Shaping a minibinder against a fatty-acid binding protein

A phenylalanine juts from one of the target's helices, and side chains from two helices of the starting binder gather around its ring. The target is a cytosolic fatty-acid binding protein domain-containing protein from Autobranchia, and the binder is a three-helix miniprotein of 67 residues. Every structure and change in binding described here is computed, not measured.

Target sequence: MALDSIVDLLGGKWKLDRSENFDNFLKEMGLNVVFRKMAGAAKPCIEVKVEDGVVKIISKVSFFNKVMTIRLDEEYKETFDGLEMNCHSRWENGKLITEAIPAGEGKGKPQTFIRERVNDELVQTMTVGDVICTRVFKPCD

Starting binder: MKPITREEFEEQLRLFSLVFPGPLRIALRMMEKALKEAEKEGVDPSEFRHQIRLLREYIKEQEAKAQ

That phenylalanine is target Phe35, on a helix with Val34, Lys37 and Met38. The site also includes a nonpolar patch of Met29, Phe80, Leu83 and Met85, and a turn spanning Val61 to Phe64. Each round makes its swaps in the binder, beginning from the running best.

What does p.Phe9Arg + p.Ala34Leu do to the starting design? Predicted affinity falls sharply. Binder Phe9 lay against target Phe35, and binder Ala34 against target Lys37 and Met38. The variant cannot be placed reliably, so a charge beside the ring or crowding by leucine are only possible causes. The starting design remains the running best.

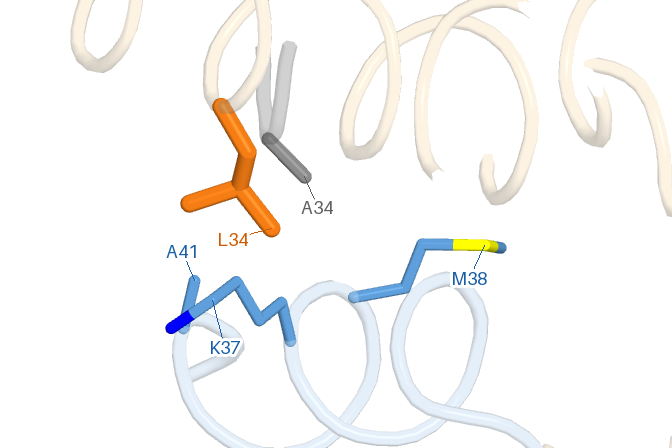
Binder p.Ala34Leu, laid onto the earlier design's pose, with the old side chain gray, the new one orange and target Lys37, Met38 and Ala41 blue. The close-ups each come from a single predicted structure, whose polar contacts are dashed; some don't hold up in repeat predictions, and the text doesn't count them.

What about adding hydroxyls with p.Phe16Tyr + p.Phe48Tyr? Predicted affinity is about the same, and neither swap is kept. Binder Tyr16 still meets target Phe35, Met38 and Ala39, adding Leu31, while binder Tyr48 stays on target Val34 and Lys37. The rings seem to do their old job, although binder Glu11 and Ser17 lose their hydrogen bonds to the target backbone.

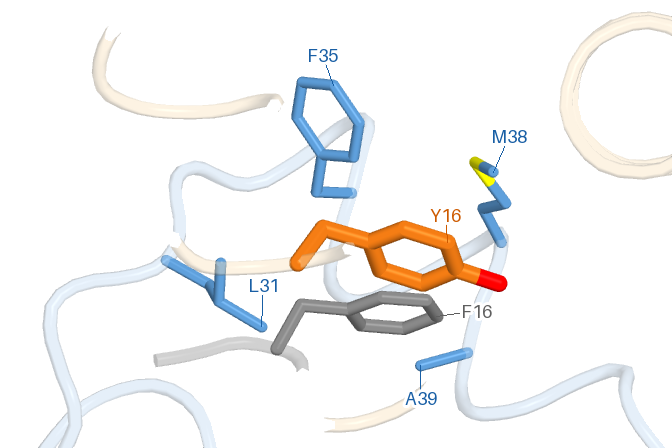
Binder p.Phe16Tyr with target Leu31, Phe35, Met38 and Ala39.

How does p.Gln12Leu + p.Leu18Ala fare? It is expected to hurt badly. In the first helix, binder Gln12 hydrogen-bonded to the backbone of target Gly30 and Asn32 and to the Asn32 side chain, while binder Leu18 covered the nonpolar patch. Leucine cannot make those bonds and alanine has little reach, so either swap could be responsible, but no dependable bound structure emerges.

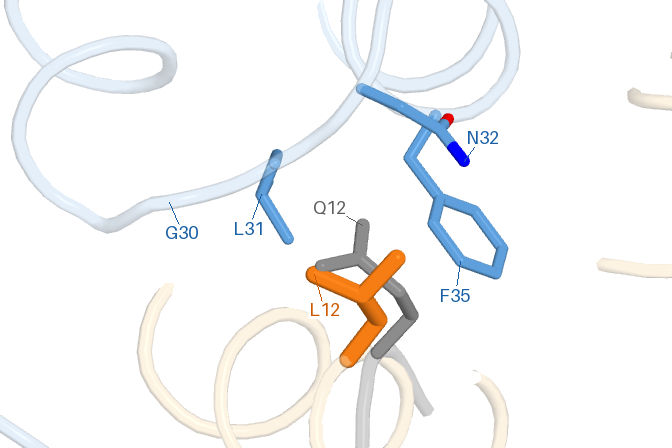
Binder p.Gln12Leu with target Gly30, Leu31, Asn32 and Phe35.

What follows from p.Phe9Leu + p.Val43Met? Predicted affinity rises, and this becomes the running best. Binder Leu9 rests on target Phe35 as the phenylalanine did. In a binder loop, Met43 just grazes target Val33, where valine had no lasting contact. These small differences do not clearly explain the gain.

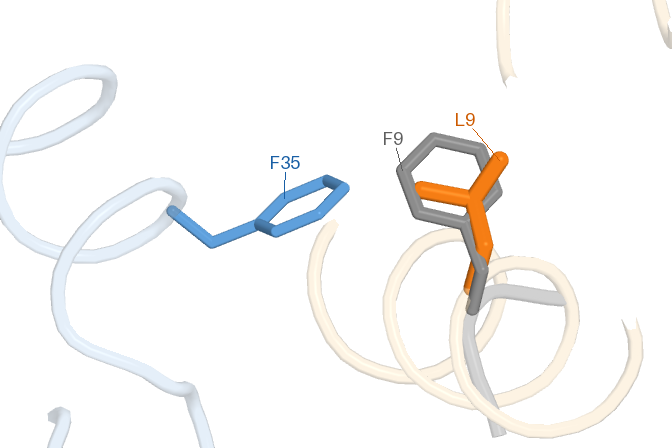
Binder p.Phe9Leu beside target Phe35.

And p.Gly22Tyr + p.Pro23Thr, in the loop after the first helix? Predicted affinity hardly moves, so the running best stands. Binder Gly22 only brushed target Phe64, whereas tyrosine hydrogen-bonds to target Asp81. Binder Thr23 keeps proline's contact with target Phe64. The new bond may simply repay the cost of taking its polar groups out of water.

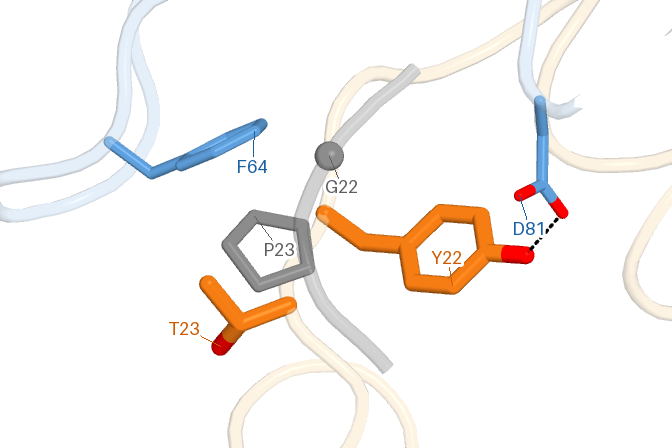
Binder p.Gly22Tyr + p.Pro23Thr with target Phe64 and Asp81.

What happens with p.Leu18Arg + p.Ala27Leu + p.Met30Phe? Predicted affinity decreases. Binder Arg18 only skims the nonpolar patch where leucine sat snugly, plausibly because its charge suits that surface poorly. Binder Leu27 stays at the fringe of target Met38, and binder Phe30 keeps target Met38 and adds Val61, without rescuing the set.

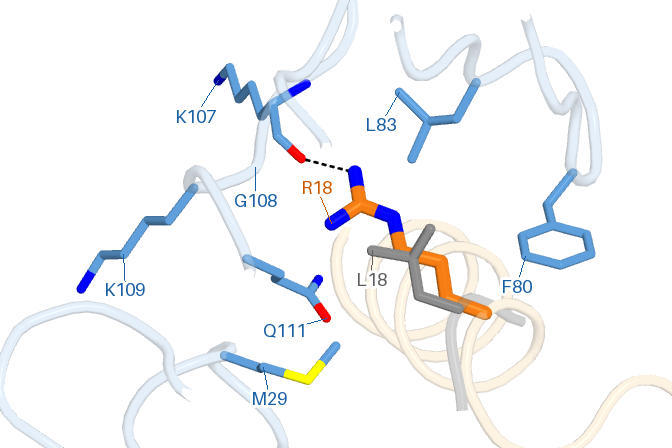
Binder p.Leu18Arg with target residues including Met29, Phe80, Leu83 and Gln111.

Where does p.Gly22Val + p.Ile26Leu + p.Ile52Val lead? Predicted affinity is higher, and all three swaps join the running best. Binder Gly22 and Ile26 had only glancing contact with target Phe64. Now Val22 sits against target Val61 and Phe64, and Leu26 against target Val61 and Ser62. Binder position 52 stays off the interface, so better nonpolar cover of the turn is a likely reason, though binder Met43 also settles against target Lys37.

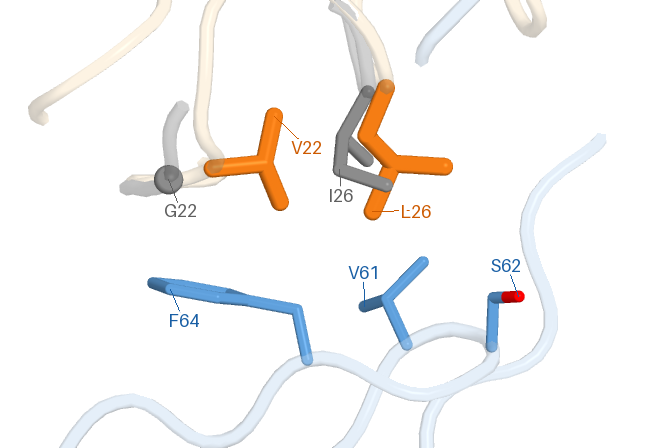
Binder p.Gly22Val + p.Ile26Leu with target Val61, Ser62 and Phe64.

What is the effect of p.Phe16Leu + p.Arg29Gln + p.Ala38Arg? Predicted affinity stays roughly level, and the swaps are dropped. Binder Leu16 retains target Leu31, Phe35 and Met38 but loses Ala39. Binder positions 29 and 38 let go of target Phe63 and Lys37, respectively, and the salt bridge from binder Glu41 to that lysine disappears. Gains elsewhere, such as binder Leu26 reaching target Phe63, may compensate.

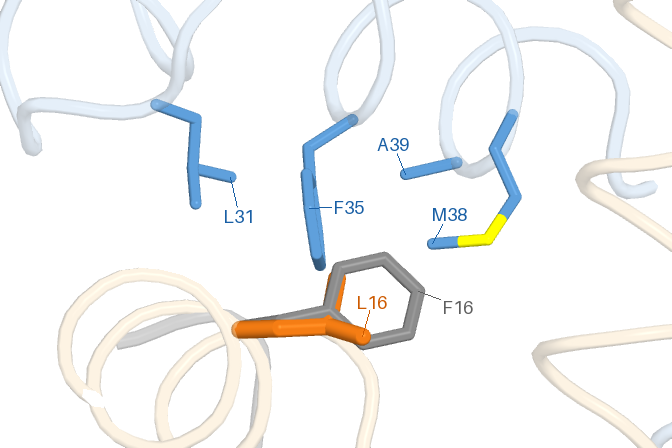
Binder p.Phe16Leu with target Leu31, Phe35, Met38 and Ala39.

How about p.Leu15Asn + p.Ser17Met + p.Met31Asp? Predicted affinity is far lower. Binder Asn15 loosens leucine's contact with target Gly30, and binder Met17 gives up serine's hydrogen bond to the backbone of target Phe80. Binder Met31 lay against target Val34, Phe35 and Met38, but aspartate keeps only Met38. A charge on that greasy face is probably costly, though the swaps cannot be separated.

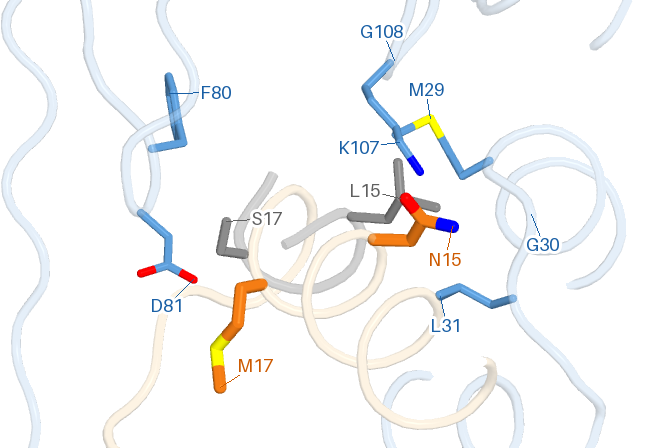
Binder p.Leu15Asn + p.Ser17Met with target residues including Gly30, Phe80 and Asp81.

What comes of p.Leu18Glu + p.Pro23Asn? This pair is expected to hurt. Binder Asn23 still meets target Phe64, but binder Glu18 has only faint contact with the patch that leucine covered, and neighbouring Ser17 leaves target Phe80. Charges of both signs have now lost close contact here, suggesting that the patch prefers a hydrocarbon side chain.

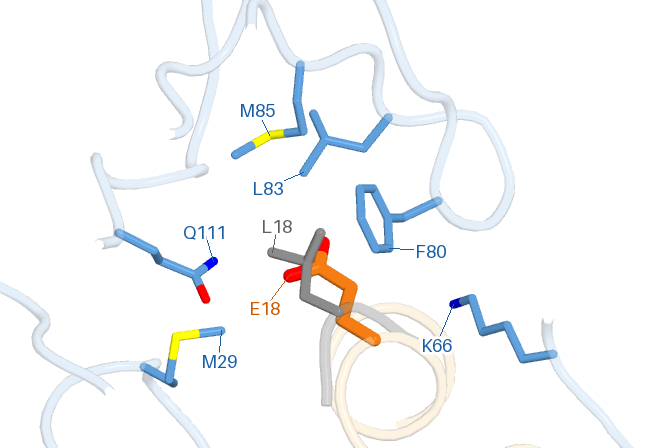
Binder p.Leu18Glu with target Met29, Lys66, Phe80, Leu83, Met85 and Gln111.

What do the aromatic swaps p.Arg14Tyr + p.Val19Trp bring? Predicted affinity falls. Binder Arg14 leaned on target Leu83, while tyrosine finds no stable partner. Binder Val19 nestled against target Phe22 and Leu26, and tryptophan trades both for target Phe113, perhaps because it is too large for valine's place.

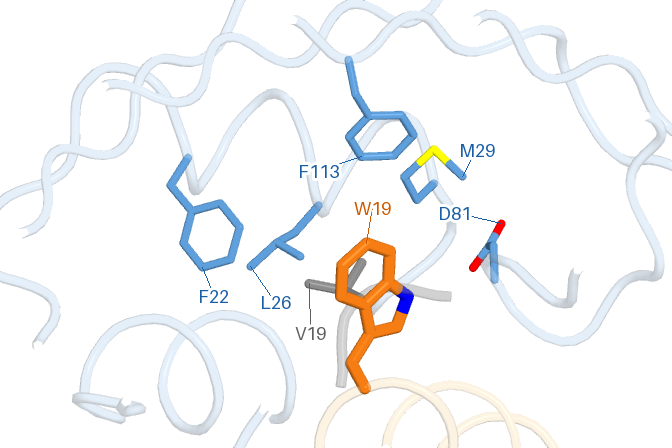
Binder p.Val19Trp with target Phe22, Leu26, Met29, Asp81 and Phe113.

What if p.Leu9Phe + p.Val22Gly + p.Met43Val restores three starting residues? Predicted affinity decreases steeply, so the running best is unchanged. Binder Phe9 still meets target Phe35, but binder Gly22 loses valine's hold on target Val61 and Phe64, and binder Val43 no longer reaches target Lys37. The reversal supports Leu9, Val22 and Met43 of the binder as a group, without singling one out.

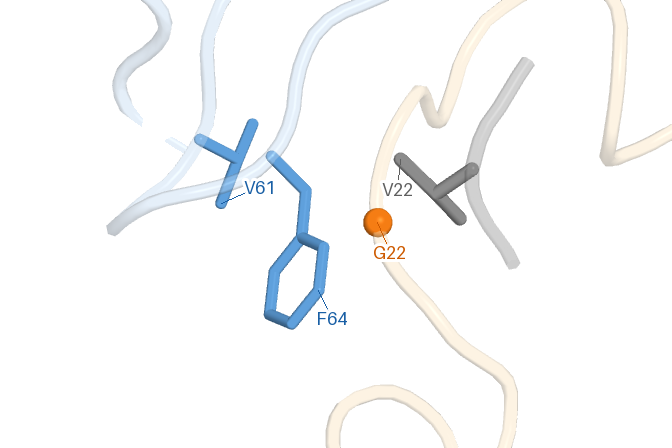
Binder p.Val22Gly with target Val61 and Phe64.

How does the design respond to p.Ser17Tyr + p.Pro21Trp? Its predicted affinity is lower. Binder Ser17 and Pro21 both touched target Phe80, and neither replacement does. Tyrosine moves to target Asp81 without serine's hydrogen bond, and tryptophan keeps only target Lys66. Binder Val22 also loses target Phe64, suggesting that the added bulk unsettles the loop.

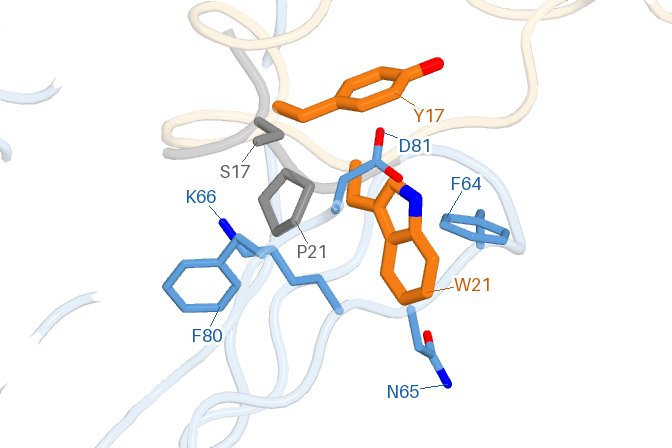
Binder p.Ser17Tyr + p.Pro21Trp with target Phe64, Asn65, Lys66, Phe80 and Asp81.

And what of p.Val19Met + p.Ala34Val? Together they are expected to hurt. Binder Met19 keeps target Phe22 but exchanges target Leu26 for Phe25, while binder Val34 has the same partners as alanine. Binder Glu11, Arg14 and Ser17 all give up interactions, so the larger side chains may nudge the first helix out of place.

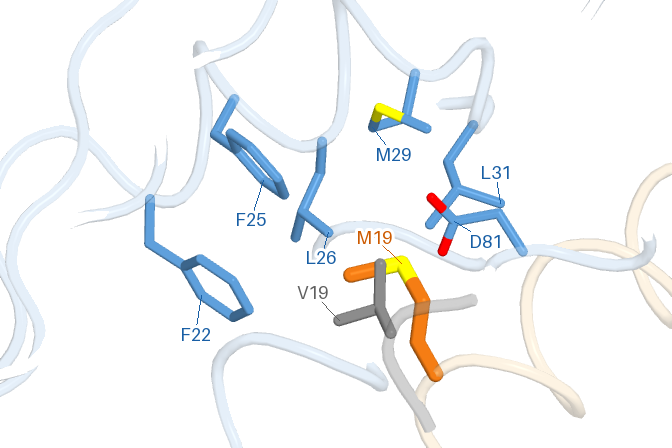
Binder p.Val19Met with target residues including Phe22, Phe25 and Leu26.

What does p.Glu37Asp + p.Glu39Ile + p.Glu47Pro do? Predicted affinity is essentially unchanged, and nothing is carried forward. Before and after, binder positions 37 and 47 merely brush target Lys37 and Val34, respectively, and position 39 has no regular partner. Their peripheral location probably explains the indifference.

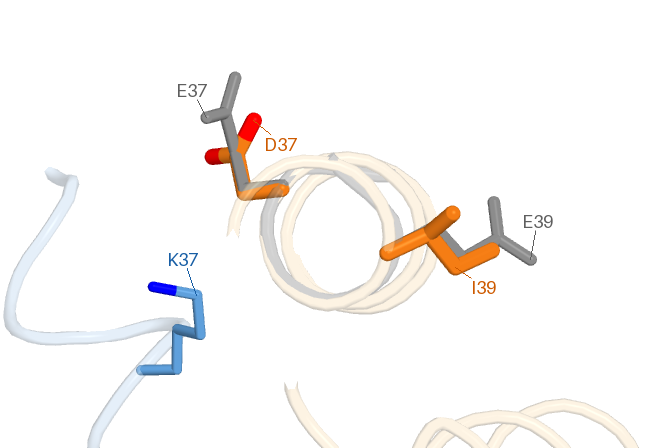
Binder p.Glu37Asp + p.Glu39Ile with target Lys37.

How does a round with p.Met1Ser + p.Phe20Val turn out? Predicted affinity increases, making this the running best. Binder position 1 is off the interface either way. Binder Phe20 touched target Ala39, Ala42, Pro44 and Val61, whereas valine keeps only Ala39. Binder Leu26 gains target Phe63, but binder Phe16 and Pro21 lose target Leu31 and Phe80, respectively. A smaller residue may ease the loop's fit, though the contacts alone do not explain the result.

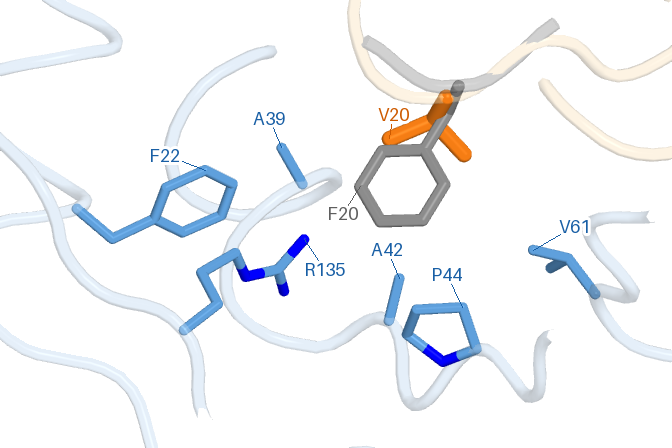
Binder p.Phe20Val with target residues including Ala39, Ala42, Pro44 and Val61.

What results from p.Gln12Lys + p.Pro23Tyr? Predicted affinity falls a long way, and the binder's placement becomes uncertain. Lysine cannot both donate and accept hydrogen bonds as the amide of binder Gln12 can, which may matter beside target Gly30 and Asn32. Replacing binder Pro23, which lay on target Phe64, could also contribute.

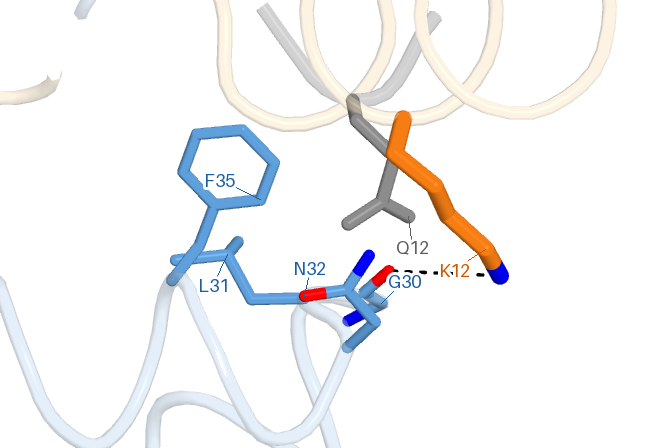
Binder p.Gln12Lys with target Gly30, Leu31, Asn32 and Phe35.

What about p.Glu11Leu + p.Leu26Tyr? Predicted affinity is lower than for the running best. Binder Leu11 cannot keep glutamate's hydrogen bond to the backbone of target Lys107. Binder Tyr26 holds target Val61 and Ser62 but shifts from Phe63 to Phe64, and binder Val19 loses target Phe22. The missing bond or the altered seating could be responsible.

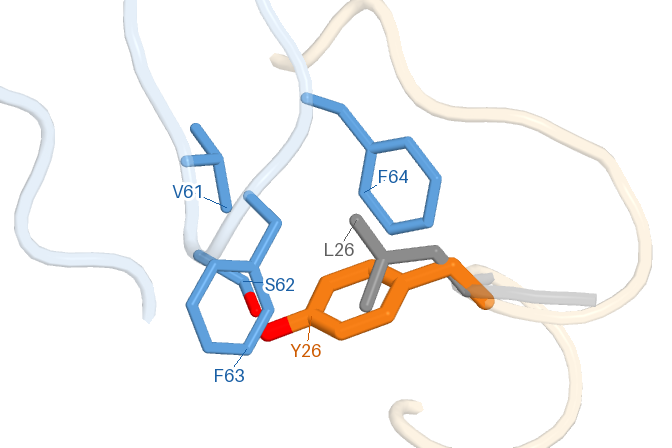
Binder p.Leu26Tyr with target Val61, Ser62, Phe63 and Phe64.

The best design overall carries p.Met1Ser + p.Phe9Leu + p.Phe20Val + p.Gly22Val + p.Ile26Leu + p.Val43Met + p.Ile52Val. Its predicted affinity is far higher than that of the starting binder, and its interface is modelled with confidence.

Final binder: SKPITREELEEQLRLFSLVVPVPLRLALRMMEKALKEAEKEGMDPSEFRHQVRLLREYIKEQEAKAQ

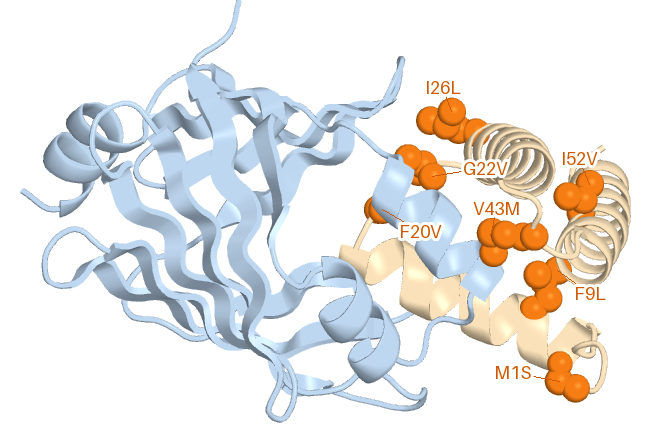
The final complex, with the target pale blue, the binder pale orange and side chains that differ from the start as orange spheres.

What, then, does this target want from a binder? Since the swaps always came in groups, preferences at single positions are inferences. Around target Phe35 and Met38, the predictions favor nonpolar binder side chains: Leu9, Leu13, Met31, a small Ala34, and Phe16, where tyrosine or leucine seems tolerated. They also favor binder Gln12 for hydrogen bonds to target Gly30 and Asn32, binder Leu18 on the patch around target Phe80, and a compact binder Val19 against target Phe22 and Leu26. Binder Glu11 and Ser17 look worth keeping, although one round lost their hydrogen bonds at no clear cost.

Beyond the first helix, the predictions favor modest nonpolar residues in the binder: Val20 in the loop, Val22 and Leu26 on the target's turn, and Met43 reaching target Lys37. They argue against charges at binder positions 9, 18 and 31, against replacing Gln12, and against extra bulk at positions 17, 19, 21 and 34.